# Redesigning a minibinder against a Flavobacterium glycine zipper family protein

The target is a glycine zipper family protein from Flavobacterium.

Target sequence: MKTIVSFLLLFASMTLMAQTRTLEVTNSKTGKAITFEQNQRVRIITESREKLVGTLTFQDNETIAIDGTPVKLDNVSSIKYFPKGGRTFKNIVMGTGLGLLVGSGIAAANNNGSAFTLFAVGTGTTLVGGFLGNKNKTYIKRKNTFKIIEQ

Starting minibinder: DEEEEEEDELEAELEKLAEIMELYATYRIVMFLTAIFFRLMLRANGGDPEKQEEIRRMAREFFRLIREIFEPKLEEILEDD

A model of the two together, with the target as the first chain:
């Protein structure tokens, strides 16, 4: 059937999103570095304390853009990953999982054959929601060096 | 300058603390609902000793699995602080 073709097209689409510029953030004490890639959703705080949230793109080697709004790299005070639907998506997943867990209890009380399935899915869904967003470190200018790298 | 940098650090620490508190609350709620679920399953099957033993065995495995998922995660976060 066409299932293999559909899977290959999905996989190929993921590989075609390769980036030419990245933002390298290097810890000033340890030299350990991470990167923020084009089209990742980020939150930045400017030196004037404005919060900008959106899709990271690069205008040149000294300027980034957040949803098309240009920001000089020298004006970036902090940056972190800010995946789409971070709080909202987490709340939906958690609510769905907890609802399924409550439903599993109702099914168990009514001796319904679906009770364990609801419990297993509800538990798994709730745990996934609980782990969303747990690794979003904020990288501040005082502790890190920000540099745009062209590859 | 330094005041802005210290405020950024405080915000980062508060966000981390909030995330830790949410994770712990999630763990406690899941454990509570799991306990209720298995108590209801045991009640619904009170006339079948073989099924009750199976339910107890599953309960022990699920509580152990949930602890094994949460304990390393919580320890990792606490060690960073």

All structures and outcomes here are computed predictions, and none has been tested experimentally.

## 1. Thr34Leu

Thr34Leu, in the binder's first helix, sends computed binding sharply down, so the starting design remains the current lead. The threonine rests against target Phe119, and with leucine the model cannot place the binder reliably. The larger side chain may simply not fit.

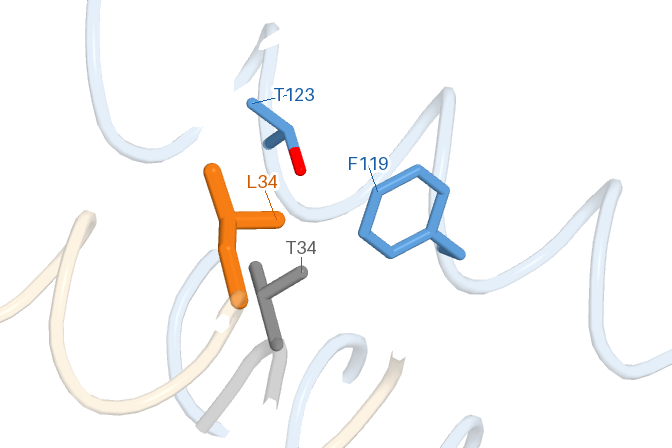
Thr34Leu beside target Phe119 and Thr123, with the old side chain gray, the new one orange and target residues blue. Only one of the repeated predictions is pictured each time, with dashes for its possible hydrogen bonds; the description keeps to bonds found in a majority of the models.

## 2. Glu19Ser, Ile69Asp and Phe70Val

With Glu19Ser in helix 1 and Ile69Asp and Phe70Val in helix 2, the variant is predicted to bind worse and is dropped. The original residues meet target Asn134, Phe131 and Leu127, respectively, and the new pose is uncertain. Losing hydrophobic cover on Phe131 and Leu127 is a plausible but unisolated cause.

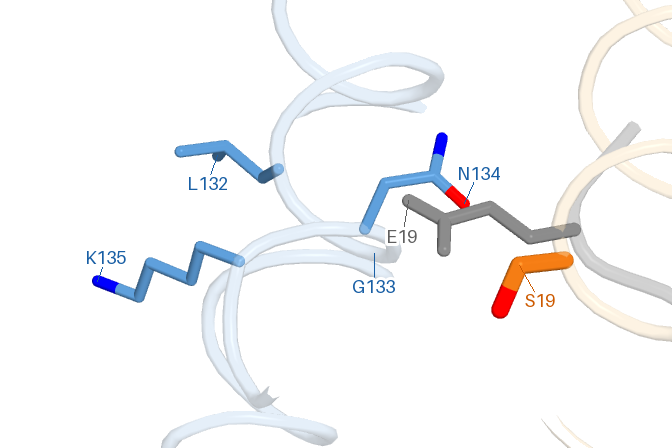
Glu19Ser with target Leu132, Gly133, Asn134 and Lys135.

## 3. Phe62Tyr and Lys73Gln

Phe62Tyr and Lys73Gln, both in helix 2, leave computed binding about level and are not kept. Tyrosine preserves the ring's contacts with target Phe116 and Phe119, while glutamine holds on to target Phe131 but loses Asn134.

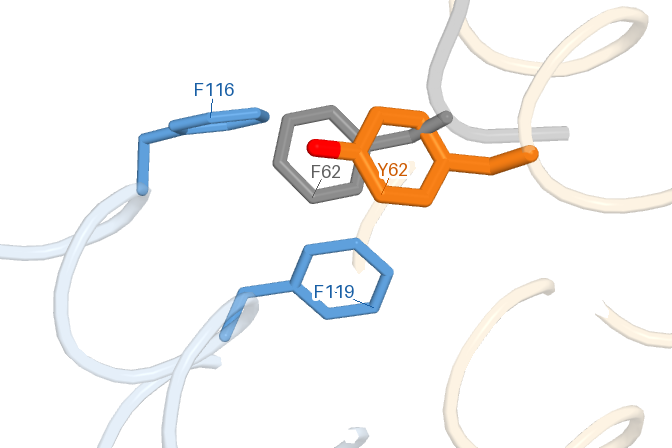
Phe62Tyr with target Phe116 and Phe119.

## 4. Glu7Val

Glu7Val, in helix 1, makes little difference to predicted binding, and the current lead stands. The glutamate only grazes target Arg49 and valine finds no lasting partner, so little seems to be at stake.

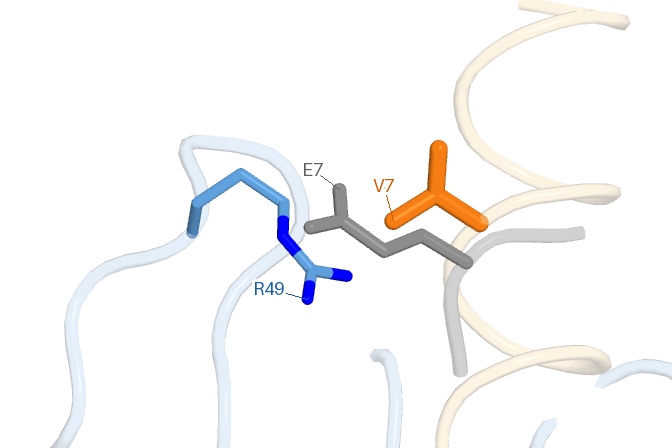
Glu7Val with target Arg49.

## 5. Glu4Gln, Glu15Phe and Ala44Glu

Combining Glu4Gln, Glu15Phe and Ala44Glu in helix 1 lowers computed binding greatly, and the variant is discarded. In the current lead, Glu4 lies against target Arg49, Glu15 forms a salt bridge with target Lys80, and Ala44 brushes target Ala108 and Asn111. The variant has no dependable pose to show which replacement does the harm.

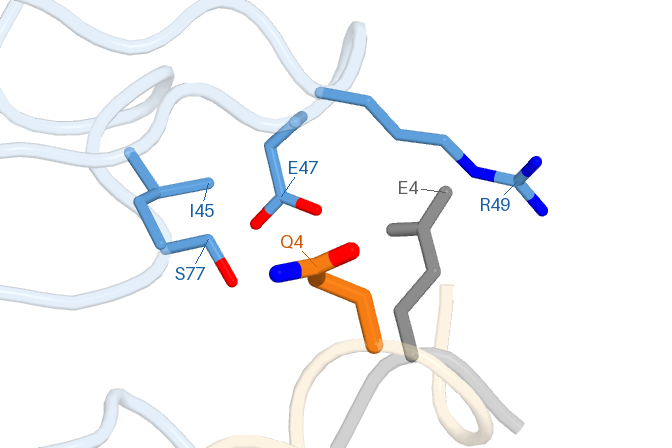
Glu4Gln with target Ile45, Glu47, Arg49 and Ser77.

## 6. Met41Val

Predicted binding holds steady with Met41Val, late in helix 1, and methionine stays. Valine trades a contact with target Ala108 for one with Phe116, apparently an even hydrophobic exchange.

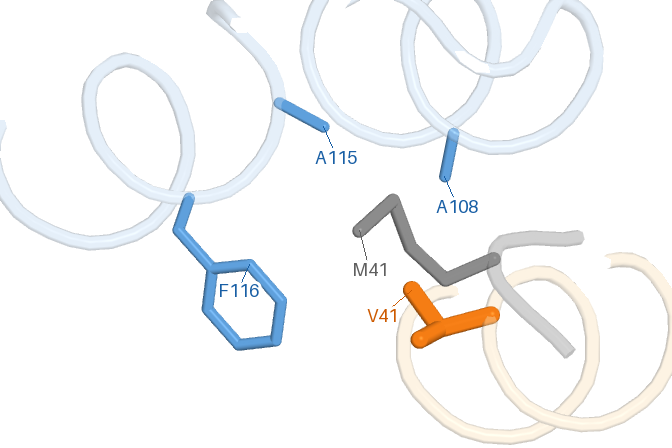
Met41Val with target Ala108, Ala115 and Phe116.

## 7. Ala12Leu and Ile29Leu

Ala12Leu and Ile29Leu, in helix 1, are predicted to bind about as well as the current lead and are set aside. Leu12 turns a glancing contact with target Thr138 into packing against Thr138 and Ile140, and Leu29 sits more firmly on target Leu98. Binder Glu9 loses Ile140, however, which may offset the gain.

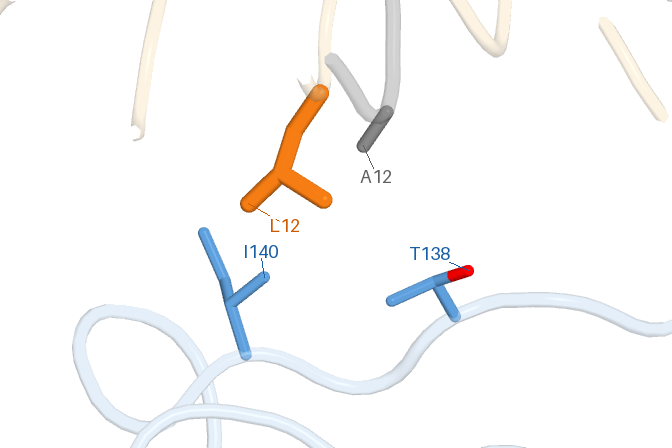
Ala12Leu with target Thr138 and Ile140.

## 8. Glu4Ala

Glu4Ala, near the start of helix 1, raises computed binding and becomes the current lead. Glutamate leans on target Arg49, whereas alanine only skims Arg49 and Glu47, and binder Lys73 loses target Asn134. Fewer contacts do not explain a gain, though removing an acid near Glu47 may ease repulsion.

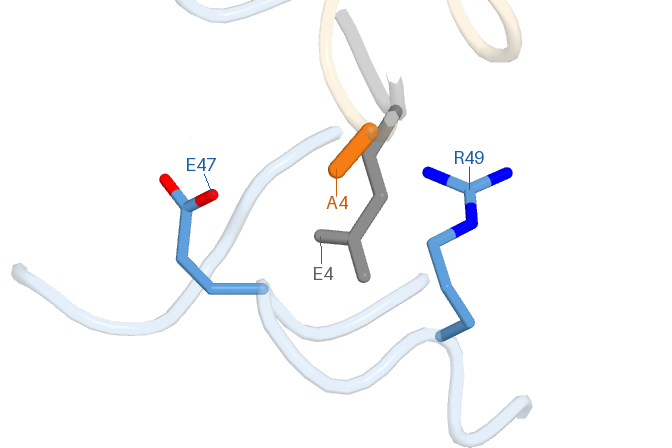
Glu4Ala with target Glu47 and Arg49.

## 9. Thr34Ala and Phe62Tyr

Thr34Ala in helix 1 with Phe62Tyr in helix 2 is predicted to bind better, and both are carried forward. Alanine keeps the contact with target Phe119. Tyr62 also keeps Phe119 but gives up target Phe116 for Thr123, to which it hydrogen-bonds. That bond is absent in variant 3, so a smaller residue at 34 may make room for it. This would fit the result with Leu34, but neither replacement is tested alone.

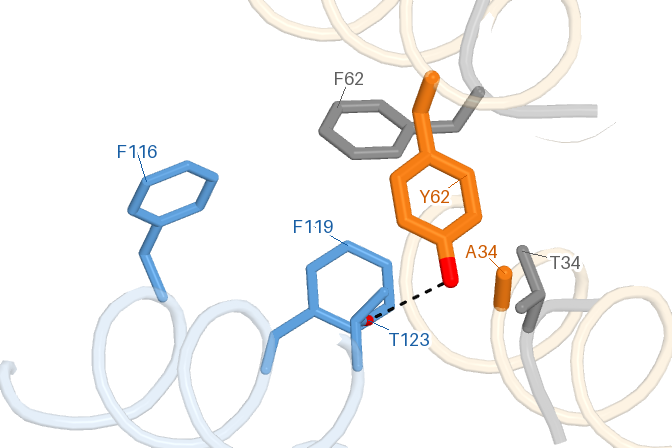
Phe62Tyr and Thr34Ala with target Phe116, Phe119 and Thr123.

## 10. Thr26Leu, Leu40Asn and Asp81Thr

Computed binding goes up with Thr26Leu and Leu40Asn in helix 1 and Asp81Thr in the tail, making this the current lead. Leu26 extends the threonine's contact with target Met94 to Gly130 and Phe131, where the absence of a glycine side chain presumably leaves room. Asn40 turns packing against target Gly105 into a hydrogen bond to its backbone, keeps Ala109 and adds Ala108.

Where Asp81 has no regular partner, Thr81 lies against target Tyr139 and makes hydrogen bonds involving backbone atoms with Thr138, Ile140 and Asn144. Binder Glu76 and Asp80 gain backbone hydrogen bonds with target Lys137 and Asn27, and binder Glu79 pairs with target Lys32. Binder Glu19, Leu23 and Val30 lose packing. The anchored tail may well help, but the credit cannot be divided.

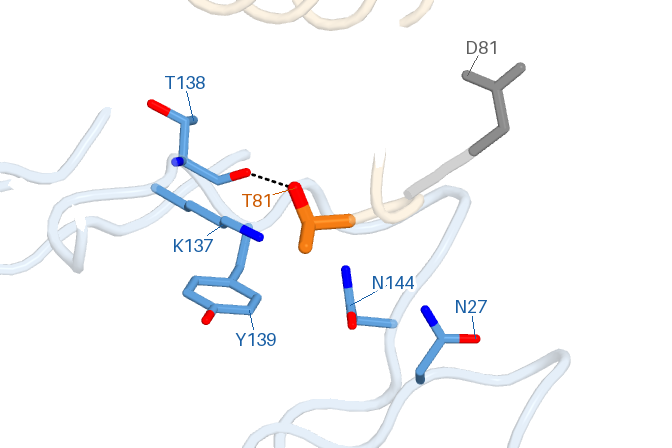
Asp81Thr with target Asn27, Lys137, Thr138, Tyr139 and Asn144, the old binder laid onto the new pose.

## 11. Glu5Tyr, Leu26Ile and Phe37Leu

The helix 1 replacements Glu5Tyr, Leu26Ile and Phe37Leu are predicted to bind far worse and are rejected. No trustworthy pose emerges. In the current lead, Glu5 hardly reaches target Arg142, Leu26 covers target Met94, Gly130 and Phe131, and Phe37 nestles among target Ser104, Ala108, Ala115, Phe116 and Phe119. Losing that ring is the natural suspect, although the others may contribute.

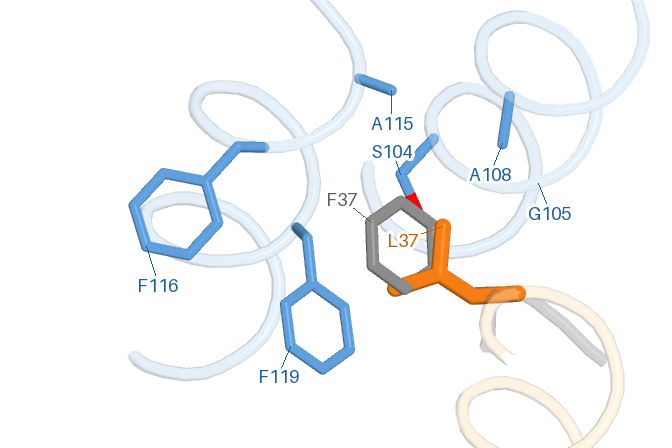
Phe37Leu with target Ser104, Gly105, Ala108, Ala115, Phe116 and Phe119.

## 12. Met41Tyr

Met41Tyr, in helix 1, leaves computed binding essentially unchanged and is not adopted. Methionine rests on target Ala108, while tyrosine only brushes Ala108 and Phe116. Elsewhere, binder Glu22 gains a salt bridge with target Lys90. As with valine, position 41 looks tolerant.

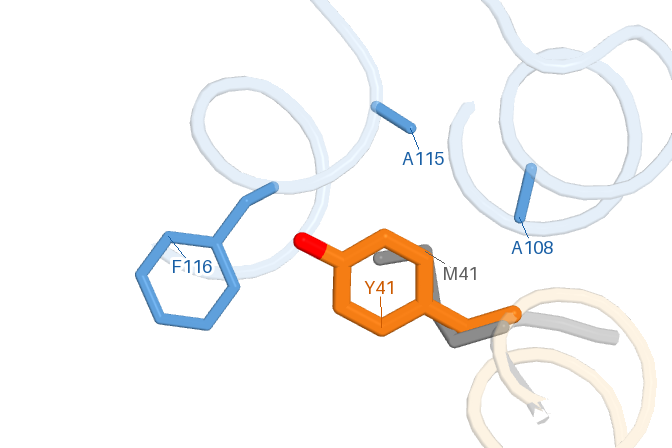
Met41Tyr with target Ala108, Ala115 and Phe116.

## 13. Glu15Ile and Ile77Phe

With Glu15Ile in helix 1 and Ile77Phe in helix 2, predicted binding scarcely moves, and the current lead stays. Ile15 forfeits a salt bridge with target Lys80 and a hydrogen bond to Thr138, while Phe77 loses a faint contact with target Lys137. The links from binder Glu76 to target Lys137 and binder Glu79 to target Lys32 also go. These polar contacts seem dispensable, perhaps because water can substitute for them.

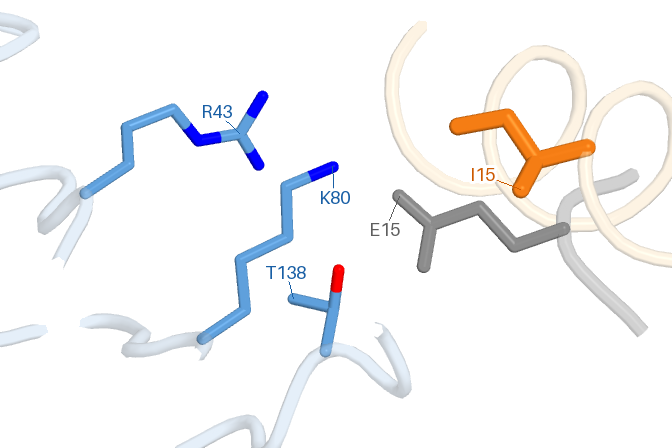
Glu15Ile with target Arg43, Lys80 and Thr138.

## 14. Ala12Gln

Ala12Gln, in helix 1, is predicted to bind better and becomes the current lead. Alanine just reaches target Ile140, whereas glutamine lies against it and hydrogen-bonds to target Lys143 and the Thr138 backbone. Binder Glu5 also settles against target Arg142, although binder Leu26 loses target Phe131 and binder Asp1 nears the like-charged target Glu47. Since leucine offers only packing in variant 7, the amide probably supplies the advantage.

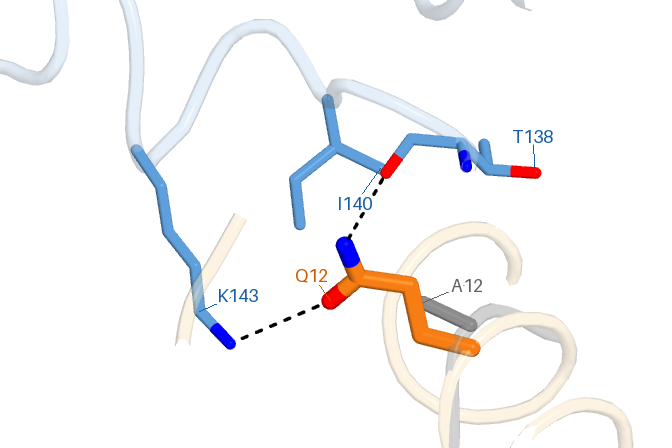
Ala12Gln with target Thr138, Ile140 and Lys143.

## 15. Ala4Leu and Lys73Arg

Computed binding goes down with Ala4Leu in helix 1 and Lys73Arg in helix 2, and neither is kept. Ala4's backbone hydrogen bond with target Arg49 gives way to leucine packing, and binder Glu7 loses its packing there. Arg73 touches target Phe131 as lysine does, but binder Glu76 loses its bond to target Lys137. Either replacement could be responsible.

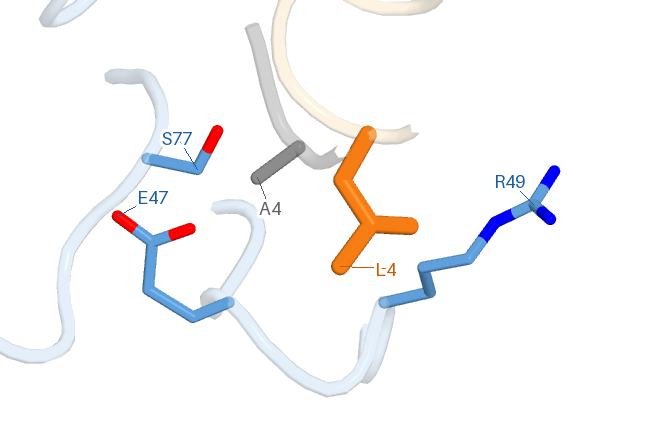
Ala4Leu with target Glu47, Arg49 and Ser77.

## 16. Lys73Arg

Lys73Arg alone is also predicted to bind worse, so lysine stays, and Leu4 need not be the cause in variant 15. Arginine keeps target Phe131 but now brings its positive charge against target Lys135. Bonds from binder Ala4 to target Arg49 and binder Glu76 to target Lys137 disappear, as does binder Ile69's contact with target Leu127. Repulsion may contribute, but it appears only in this arginine variant, so a disturbed overall fit is also plausible.

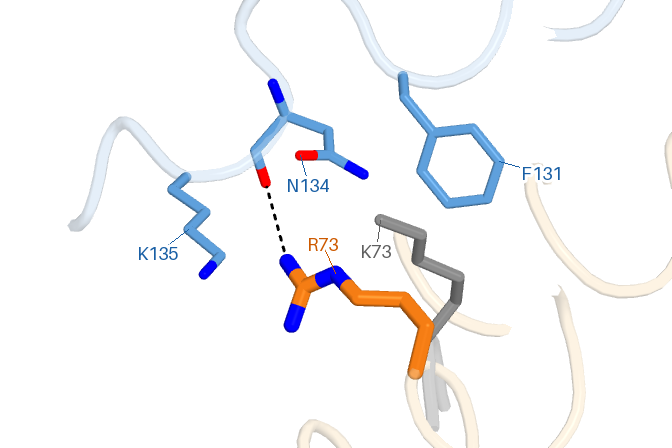
Lys73Arg with target Phe131, Asn134 and Lys135.

## 17. Val30Glu

Val30Glu, midway along helix 1, brings no real change in computed binding and is not retained. Valine grazes target Thr126, while glutamate reaches target Thr123 and hydrogen-bonds to it. Binder Tyr62 loses that same partner, so one bond seems merely to replace another.

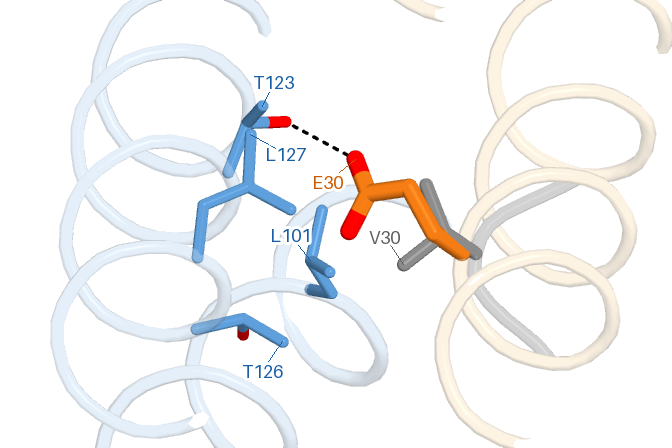
Val30Glu with target Leu101, Thr123, Thr126 and Leu127.

## The final design

Variant 14 is the best overall, with a confidently modelled interface and far better predicted binding than the start. It carries Glu4Ala, Ala12Gln, Thr26Leu, Thr34Ala, Leu40Asn, Phe62Tyr and Asp81Thr.

Final sequence: DEEAEEEDELEQELEKLAEIMELYALYRIVMFLAAIFFRNMLRANGGDPEKQEEIRRMAREYFRLIREIFEPKLEEILEDT

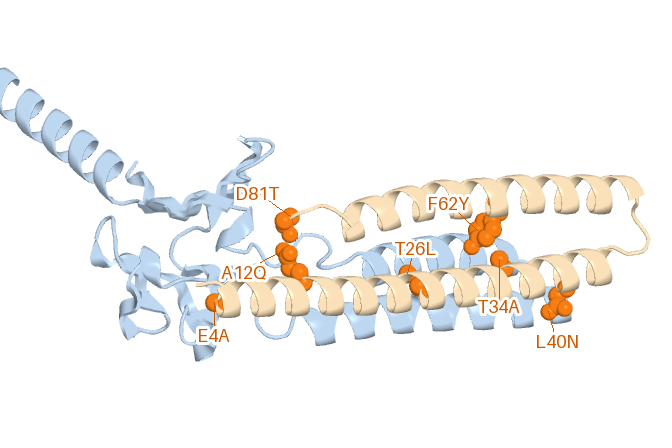
The final complex, with the target pale blue, the binder pale orange and side chains that differ from the start as orange spheres.

## What this target wants

The predictions favor hydrophobic cover for the target's helices. Binder Phe37 sits among target Ala108, Phe116 and Phe119, binder Leu26, Ile29 and Leu33 follow the target from Met94 to Val102, and binder Ile69 and Phe70 cover target Leu127 and Phe131. Variants that shrink Phe37 or Phe70 are predicted to bind worse, though always alongside other replacements.

They also favor well-placed hydrogen bonds, most clearly from binder Gln12 to target Thr138 and Lys143. Binder Tyr62, Asn40 and Thr81, each adopted as part of a group, bond to target Thr123, the Gly105 backbone and the Thr138 to Asn144 stretch, respectively. Binder Asp8, Glu9 and Glu22 complement target Arg49, Arg142 and Arg87, although their contributions are untested.

On the binder, the predictions favor alanine at 4 and a small side chain at 34, while positions 7, 15, 30 and 41 appear forgiving. They argue against leucine at 34, arginine at 73, and new contacts that only displace existing ones.